# Antibody Fv design against an SCP2 sterol-binding domain-containing protein

The target was an SCP2 sterol-binding domain-containing protein from Actinomycetes.

Target sequence: MTTKPAADEMFRFIGSTFEAARSDEAILAKMKGLQGTMKVITTDPDGVLIIDMATQEAREGSAEEEADATLRMSTTAANLFWQGELNLLASMTRGLVRVQGKKSLIVRVLPIATKLFPLYVQTVTDAGREDLLVEKPSPASA

Starting Fv, numbered sequentially along each chain: VH: QVQLVQSGAEVKKPGASVKVSCETSGYTSFDDYISWVRQAPGHGLEWMGWIDLYDGNTNYAQKLQGRVTMTTDTSTSTAYMELRSLRSDDTAVYYCARNMNGINADAYWGQGTLVTVSS VL: DIQMTQSPSSVSASVGDRVTITCRASQGIDYQLAWFQHKPGKAPKLLIYAAINLQSGVPSRFSGSGSGTDFTLTISSLQPEDFATYYCQQSYIPPYTFGQGTRLEIK

Predicted structure:
């Protein structure tokens, strides 16, 4: 049904997304003043990502690292989320995304994450991995 | 950019059925759904149910179970809500609303459809 | 079903006043609560989603707070266009129930 990225691809795509966000004055202004770290643990394939809201950086981490909030989801779900194709709060209720720690941090950054979705899509496109993107219906078929 | 345009007002007799349409624009994604909400005169908003635009699964308010059917037609990007066995207390403005990815709330609403049930 | 109880049922206020409306869920719903403004003849308008996030295009005088079972919508300085009925809605577990509404009237 869906293609999924390798673990190192997820690190690169999300890392490049934050790099692009730091170069965009309007998006960077919305991230200004945020604090805290989020740990995203993905499965199938397995990976660990640390996102630092104060520096607006994403890096590979370890599962044992401390963070203010920890999110657990499949790699497929992470790829869908970053395209804007996964309702995060509904997925938390359905158990597709599990959260520990400061849930308020996740909720506060959610509107900012939606500004990053186009940057993620561009990063994936630039990497030649359009096979990872959800196809949108054409205007005639919508 | 996301727009929901509903069918026009209807007048029905008790015992009849009504089918309200809701044409949506823009993309349909895995977690998009259409909610239906109504408001009777002098009352608050009442959630009726939703339909998942991806797989067609529905969830209806229990008090309406058995009388309501929600469907979609993907070729026309239109959602439908049919309410059967109408009673006078079904007189209300009926809204469709769309939840878009990135938020867990009905962000975009149709203009509303008045359904009047009278003998 | 999760019951959503709003307080007060109505409030009279003047332009410039600070108004607080509360919503209580019958069980924990984390942050899965939205606030809507509804005026006669218009569709409801989303103000706050996920309990604390301001919807795009909504004035900053509106704010939401709370989590779990107790939630608050605050209007910091009322404007003439804010007189309306306000609803909370939970999106934690279907049916996605609304509160009964709070009517905000001009004094």
């Amino acid at each position: 049904m869906t293609t999924k990225p390798a673990a190192d691809e997820m690190f690169r795509f999300i890392g490049s997304t934050f790099e692009a966000a730091r170069s965009d004055e309007a998006i960077l202004a919305k991230m200004k003043g945020l604090q805290g770290t989020m740990k995203v643990i993905t499965t199938d394939p397995d990976g660990v990502l640390i996102i630092d809201m104060a520096t607006q950086e994403a890096r590979e981490g370890s599962a044992e690292e401390e963070a203010d909030a920890t999110l657990r989801m499949s790699t497929t779900a992470a790829n869908l989320f970053w395209q804007g194709e996964l309702n995060l709060l509904a997925s938390m209720t359905r158990g597709l995304v599990r959260v520990q720690g400061k849930k308020s941090l996740i909720v506060r950054v959610l509107p900012i994450a939606t500004k990053l979705f186009p940057l993620y899509v561009q990063t994936v496109t630039d990497a030649g991995r359009e096979d990872l993107l959800v196809e949108k219906p054409s205007p005639a078929s919508a | 950019q996301v727009q929901l345009v509903q069918s026009g007002a209807e007048v029905k007799k008790p015992g009849a059925s009504v089918k309200v349409s809701c044409e949506t624009s823009g993309y349909t994604s895995f977690d998009d759904y259409i909610s239906w909400v109504r408001q009777a005169p002098g009352h608050g908003l009442e959630w009726m149910g939703w339909i998942d635009l991806y797989d067609g699964n529905t969830n209806y308010a229990q008090k309406l179970q058995g009388r309501v059917t929600m469907t979609t037609d993907t070729s026309t990007s239109t959602a439908y809500m049919e309410l059967r066995s109408l009673r006078s207390d079904d007189t209300a403005v009926y809204y469709c609303a769309r939840n878009m990815n990135g938020i867990n709330a009905d962000a975009y609403w149709g203009q509303g459809t008045l359904v009047t049930v009278s003998s | 079903d999760i019951q959503m109880t709003q307080s007060p049922s109505s409030v009279s206020a003047s332009v410039g006043d600070r108004v607080t409306i509360t919503c209580r869920a019958s069980q924990g719903i984390d942050y899965q609560l939205a606030w809507f403004q509804h005026k006669p003849g218009k569709a409801p308008k989303l103000l706050i989603y996920a309990a604390i996030n301001l919807q795009s295009g909504v004035p900053s005088r509106f704010s939401g707070s709370g989590s779990g079972t107790d939630f608050t919508l605050t209007i910091s300085s009322l404007q003439p266009e804010d007189f309306a009925t306000y609803y909370c809605q939970q999106s934690y577990i279907p049916p996605y129930t609304f509160g009964q509404g709070t009517r905000l009237e001009i004094k």

All structures and binding effects described here were computed, and none was measured.

## 1. Heavy F30M, light D30F/N53G

Heavy F30M with light D30F/N53G was predicted to destabilize the complex relative to the starting design, the initial reference. In that design, heavy F30 (CDR-H1) lay against target V134, light D30 (CDR-L1) formed a salt bridge with target K103, and light N53 (CDR-L2) hydrogen-bonded to the backbone of target V107. The variant could not be placed reliably, and no single mutation could be blamed.

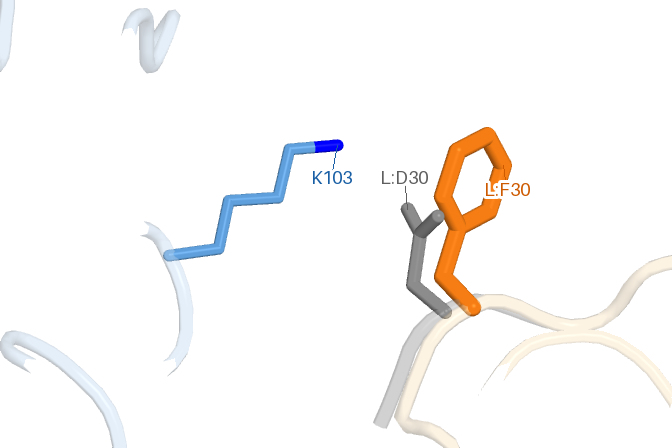
Light D30F near target K103, overlaid on the reference pose, with the old side chain gray, the new one orange and target residues blue. Here and below, any dashes link polar atoms that lie close in one sampled model; the text follows the consensus of the predictions, so the two can differ.

## 2. Heavy F30D/D31E, light Y92W

Combining heavy F30D/D31E with light Y92W was expected to hurt binding. Heavy F30 had covered target V134, heavy D31 had grazed target E85, and light Y92 (CDR-L3) had rested on target T93. No dependable pose emerged. Extra negative charge near target E85 may have contributed, although the mutations were not separated.

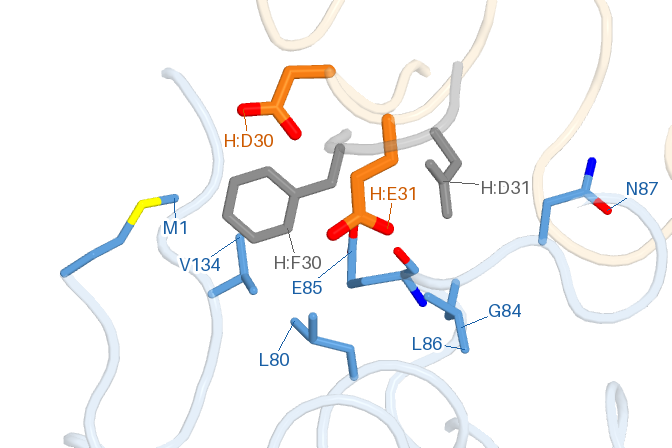
Heavy F30D/D31E overlaid on the reference pose, with target L80, E85, N87 and V134.

## 3. Light Y31F

Light Y31F left predicted binding about the same, and the reference stayed. The CDR-L1 ring still packed against target S104 and V107 and now also touched K103. The tyrosine hydroxyl therefore seemed dispensable on this helical surface.

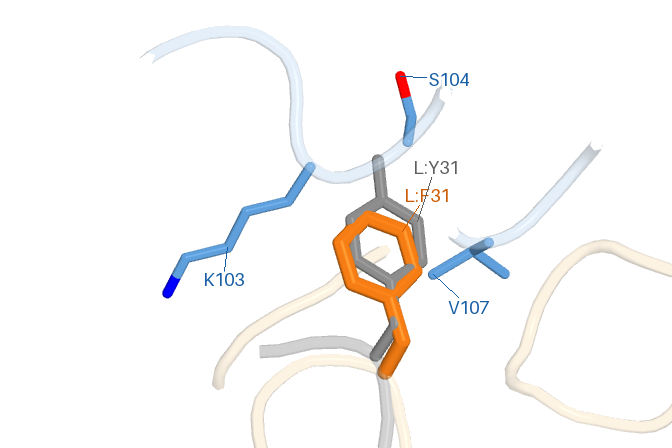
Light Y31F beside target K103, S104 and V107.

## 4. Light I52V

With light I52V, the Fv was less likely to bind, by the model. The CDR-L2 isoleucine had packed against target V107 and R108, whereas the valine variant had no well-defined pose. Being a carbon shorter, valine may have covered that patch poorly.

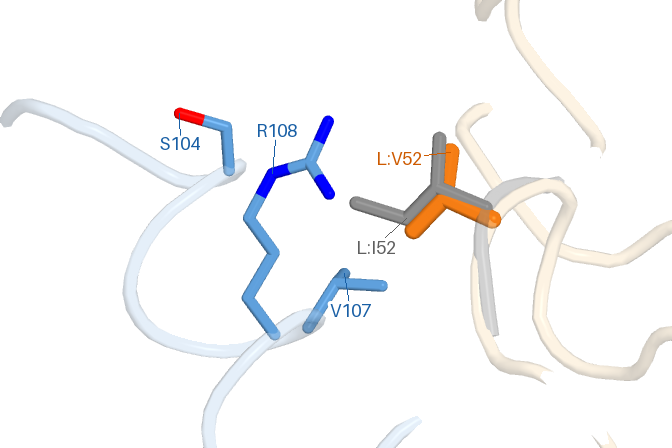
Light I52V with target S104, V107 and R108.

## 5. Heavy Y27R

Heavy Y27R made no clear difference to predicted binding and was not kept. The CDR-H1 tyrosine had only brushed target P137, and arginine found no lasting partner. Heavy S29 gained packing against target E85, with no apparent benefit.

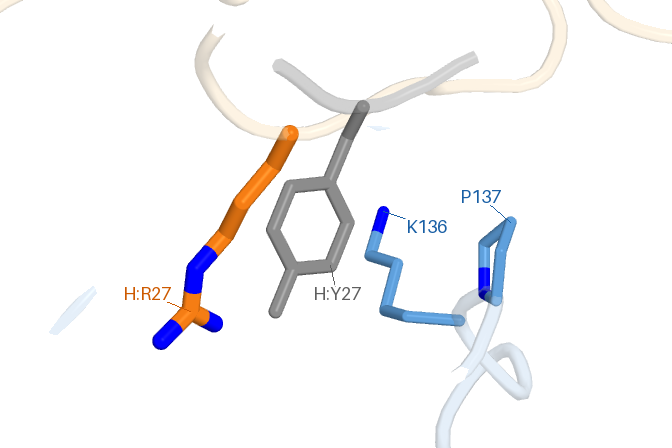
Heavy Y27R near target K136 and P137.

## 6. Light D30W

The model predicted that light D30W would destabilize the complex. Tryptophan could not replace the aspartate's salt bridge with target K103, and the variant's placement was uncertain. The lost charge, the added bulk or both could have been responsible.

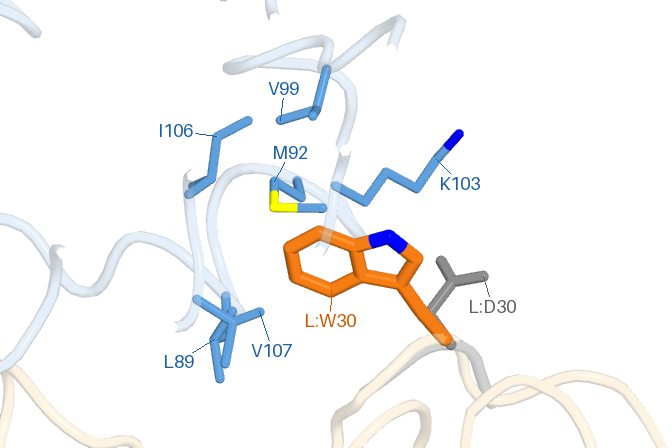
Light D30W among target L89, M92, K103 and V107.

## 7. Light N53D

Light N53D was expected to hurt binding. Asparagine had hydrogen-bonded to the backbone of target V107 while lying against P111, and the variant lacked a reliable pose. Aspartate has nearly the same shape but cannot donate a hydrogen bond to a backbone carbonyl, which suggested that the amide mattered.

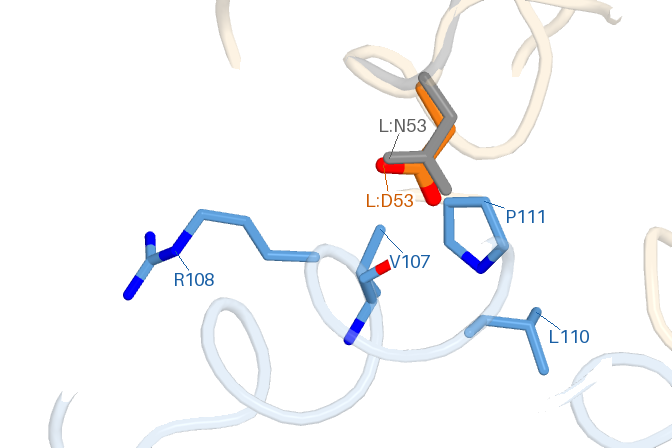
Light N53D overlaid on the reference pose, with target V107, R108, L110 and P111.

## 8. Light N53T

By the model, light N53T made binding less likely. It too left the pose unresolved. Threonine can donate a hydrogen bond, but its short, branched side chain may not have reached the target V107 backbone as asparagine did.

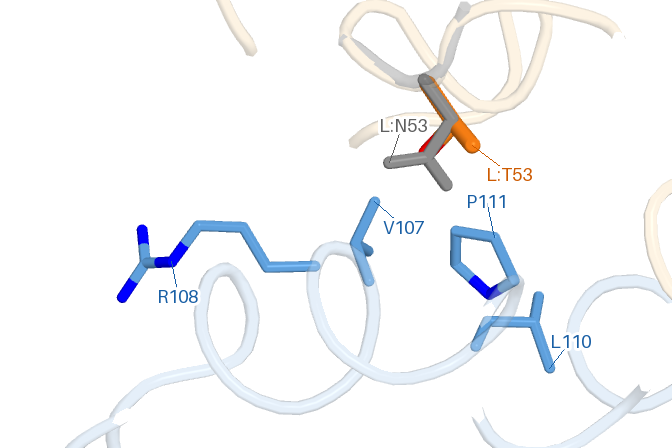
Light N53T overlaid on the reference pose, near target V107 and P111.

## 9. Heavy Y27L/D31E/Y54D

Heavy Y27L/D31E/Y54D was predicted to destabilize the complex. Heavy Y27 and D31 had made only glancing contact with target P137 and E85, respectively, and heavy Y54 (CDR-H2) had no consistent partner. The variant could not be positioned with confidence, and those sparse contacts did not explain why.

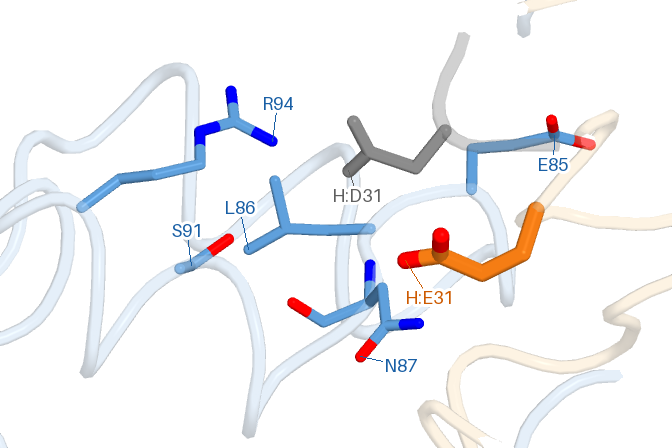
Heavy D31E overlaid on the reference pose, with target E85, L86 and N87.

## 10. Heavy G26Y/N101Y/N104S

Heavy G26Y/N101Y/N104S was predicted to be roughly neutral, so the reference was unchanged. In CDR-H3, heavy N101 had hydrogen-bonded to the backbone of target G84 and N87 and touched E85 and L86, while tyrosine merely rested on G84. Heavy S104 turned packing against target N87 into a hydrogen bond, and heavy Y26 reached target P139. These gains may have offset the losses.

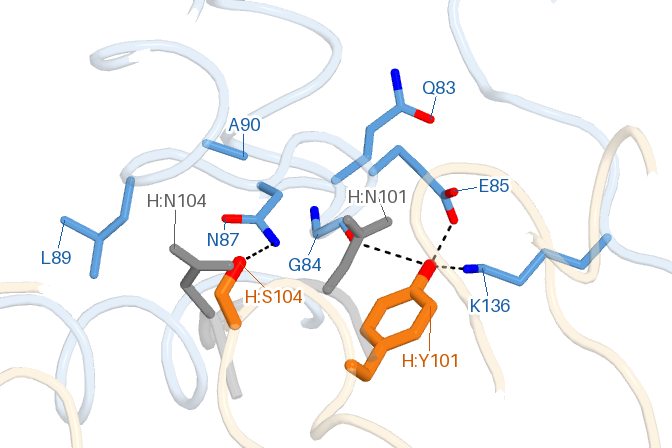
Heavy N101Y/N104S near target G84, E85 and N87.

## 11. Heavy N101R/I103F, light Y31F

Heavy N101R/I103F with light Y31F was predicted to stabilize the complex and became the reference. Heavy I103 (CDR-H3) had made no steady contact, but phenylalanine packed against target L89, L110 and P111, a nonpolar patch suited to a large ring. Heavy R101 traded the asparagine's contacts for a hydrogen bond to the target Q83 backbone, though it came close to the like-charged K136. The backbones of heavy T28 and F30 gained hydrogen bonds to target K136 and E85, respectively.

Light F31 repeated its contacts from variant 3. Since it had been neutral alone, the gain probably came from CDR-H3, where the two mutations could not be credited separately.

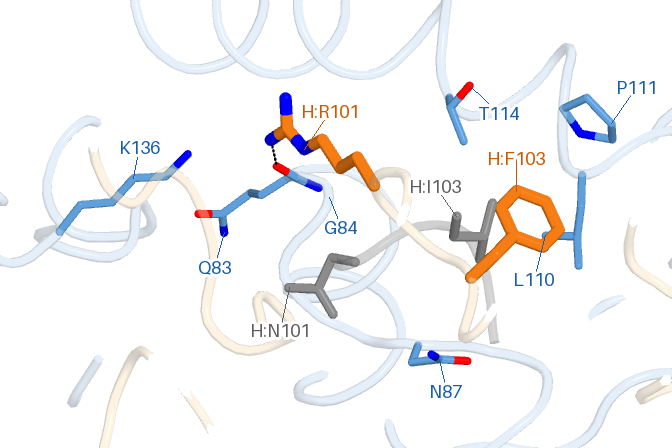
Heavy N101R/I103F with target Q83, L110, P111 and K136.

## 12. Heavy D31T

Heavy D31T was expected to help binding and was carried forward. Aspartate had hydrogen-bonded to the target N87 backbone, whereas threonine packed along the loop formed by E85, L86 and N87. A small neutral residue plausibly suited the acidic E85 better.

Heavy S29 gained a hydrogen bond to target E85, heavy F103 reached target T114, and heavy R101 no longer sat near target K136. Heavy T28 and Y54 lost their respective contacts with target K136 and P137.

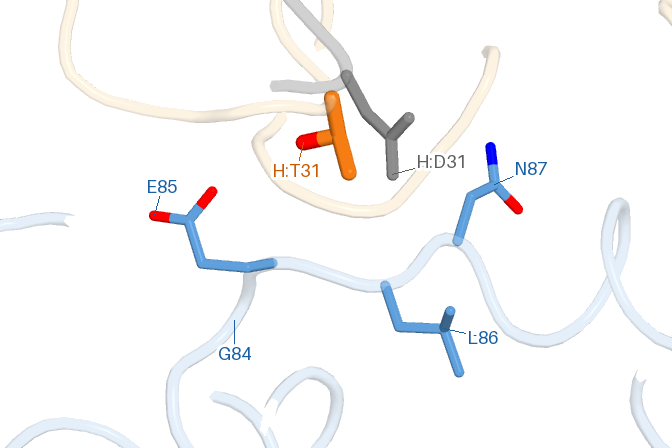
Heavy D31T against target E85, L86 and N87.

## 13. Heavy R101Y

Heavy R101Y made the Fv far less likely to bind, by the model. In the reference, arginine formed salt bridges with target E85 and E135. Tyrosine instead lay against target T114 and F117, and the pose shifted. New packing by heavy Y54 on target P137 and heavy F103 on target P111 did not compensate. Tyrosine had been tolerated in variant 10, but there it displaced no salt bridge, so the lost charge pairing was the likely cause here.

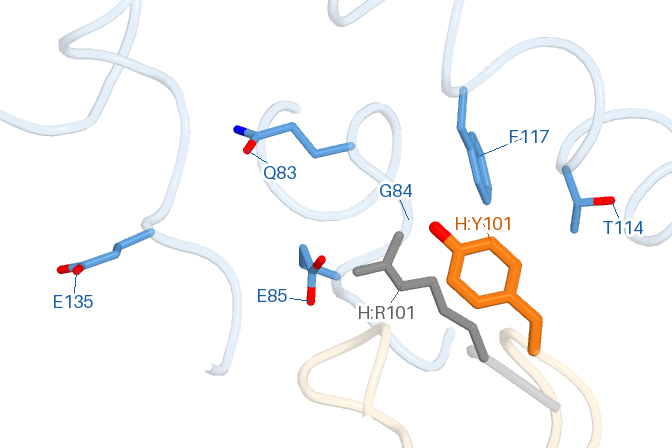
Heavy R101Y with target E85, T114, F117 and E135.

## 14. Heavy F30L

The model predicted that heavy F30L would stabilize the complex, and this variant became the reference. Leucine kept the backbone hydrogen bond to target E85 and the packing against E85 and V134, but lacked the phenylalanine's contact with L80. The contacts alone did not explain the gain, though the smaller side chain may have fitted more easily.

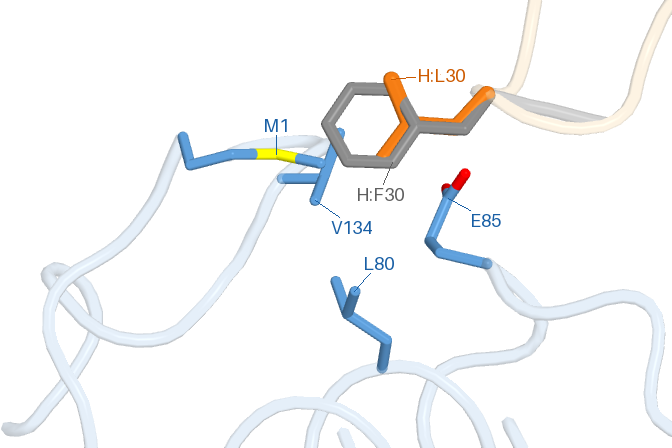
Heavy F30L near target L80, E85 and V134.

## 15. Light Q32E

Light Q32E was expected to hurt binding severely. Glutamate kept this CDR-L1 position's packing against target L89 but lost the hydrogen bond to T93. Placing a charge against leucine without a polar partner was probably costly. Light F31 also lost contact with target K103, while heavy L30 gained contact with target L80.

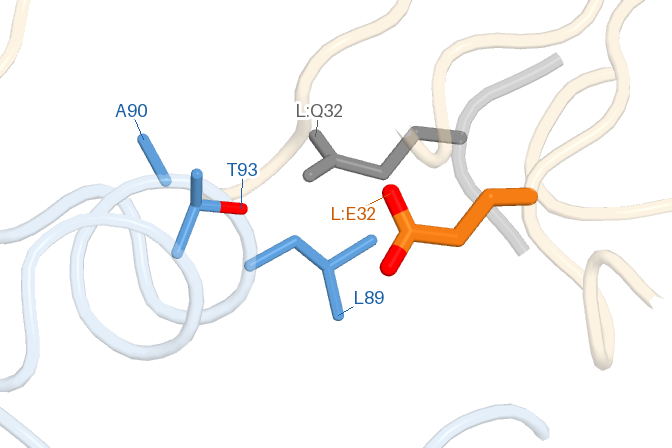
Light Q32E beside target L89, A90 and T93.

## 16. Light I52L

Predicted binding was essentially unchanged by light I52L, which was not adopted. Leucine packed against target V107 and R108 just as isoleucine had. Together with the valine result, this suggested that size mattered more than branching.

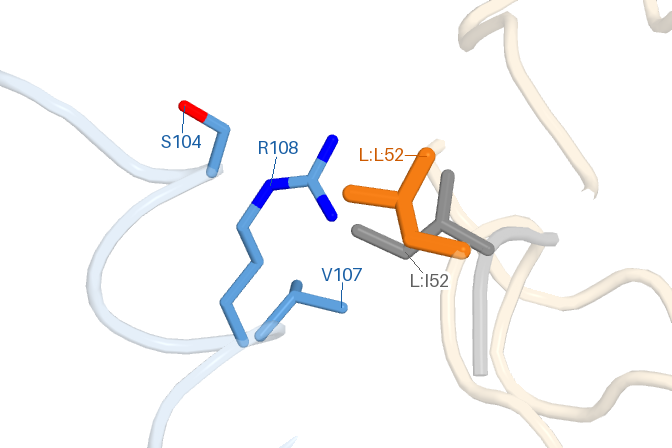
Light I52L against target V107 and R108.

## 17. Light D30T

Light D30T was predicted to destabilize the complex strongly. It removed the salt bridge with target K103 and left no trustworthy pose. Because small threonine and bulky tryptophan were both unfavorable, the missing negative charge was the simplest explanation.

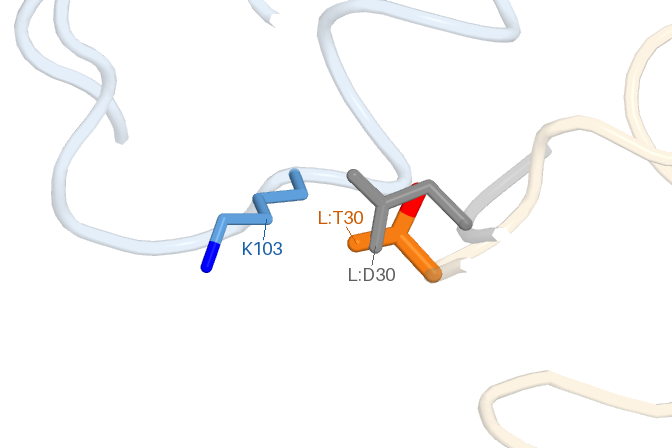
Light D30T near target K103.

## The best design

Variant 14 was the best overall, carrying heavy F30L/D31T/N101R/I103F and light Y31F. By the model, it was far more likely to bind than the starting Fv, and its interface was predicted with confidence.

Final sequence: VH: QVQLVQSGAEVKKPGASVKVSCETSGYTSLTDYISWVRQAPGHGLEWMGWIDLYDGNTNYAQKLQGRVTMTTDTSTSTAYMELRSLRSDDTAVYYCARNMRGFNADAYWGQGTLVTVSS VL: DIQMTQSPSSVSASVGDRVTITCRASQGIDFQLAWFQHKPGKAPKLLIYAAINLQSGVPSRFSGSGSGTDFTLTISSLQPEDFATYYCQQSYIPPYTFGQGTRLEIK

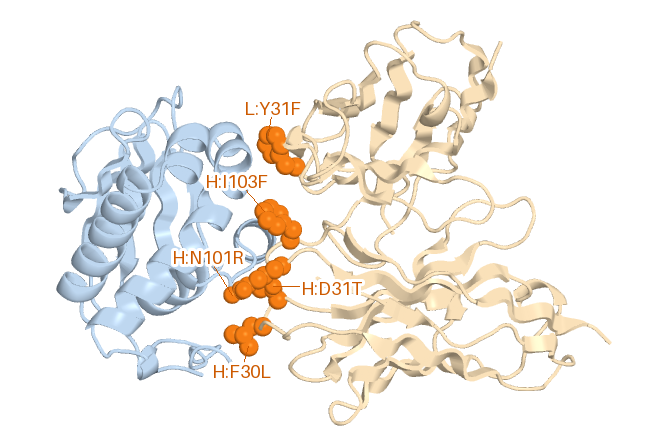
The final complex, with the target pale blue, the binder pale orange and side chains that differ from the start as orange spheres.

## What the target wants from a binder

On the heavy chain, the predictions favored matching the target loop around E85. That meant arginine at heavy 101, which in the best design paired with target E85 and hydrogen-bonded to the Q83 and G84 backbone. It also meant neutral threonine at heavy 31 and leucine at heavy 30, against target V134. Phenylalanine at heavy 103 covered target L110 and T114, although its contribution was never isolated.

On the light chain, the predictions favored keeping the polar contacts with the target helices: light D30 with target K103, light Q32 with target T93, and light N53 with the target V107 backbone. Around these, light 31 accepted tyrosine or phenylalanine, and light 52 accepted isoleucine or leucine. Light Y49 and Y92 packed against target P111 and T93, respectively, but were never varied alone.

The predictions argued against giving up either salt bridge, turning the amides at light 32 or 53 into acids, and shortening the side chains at light 52 or 53.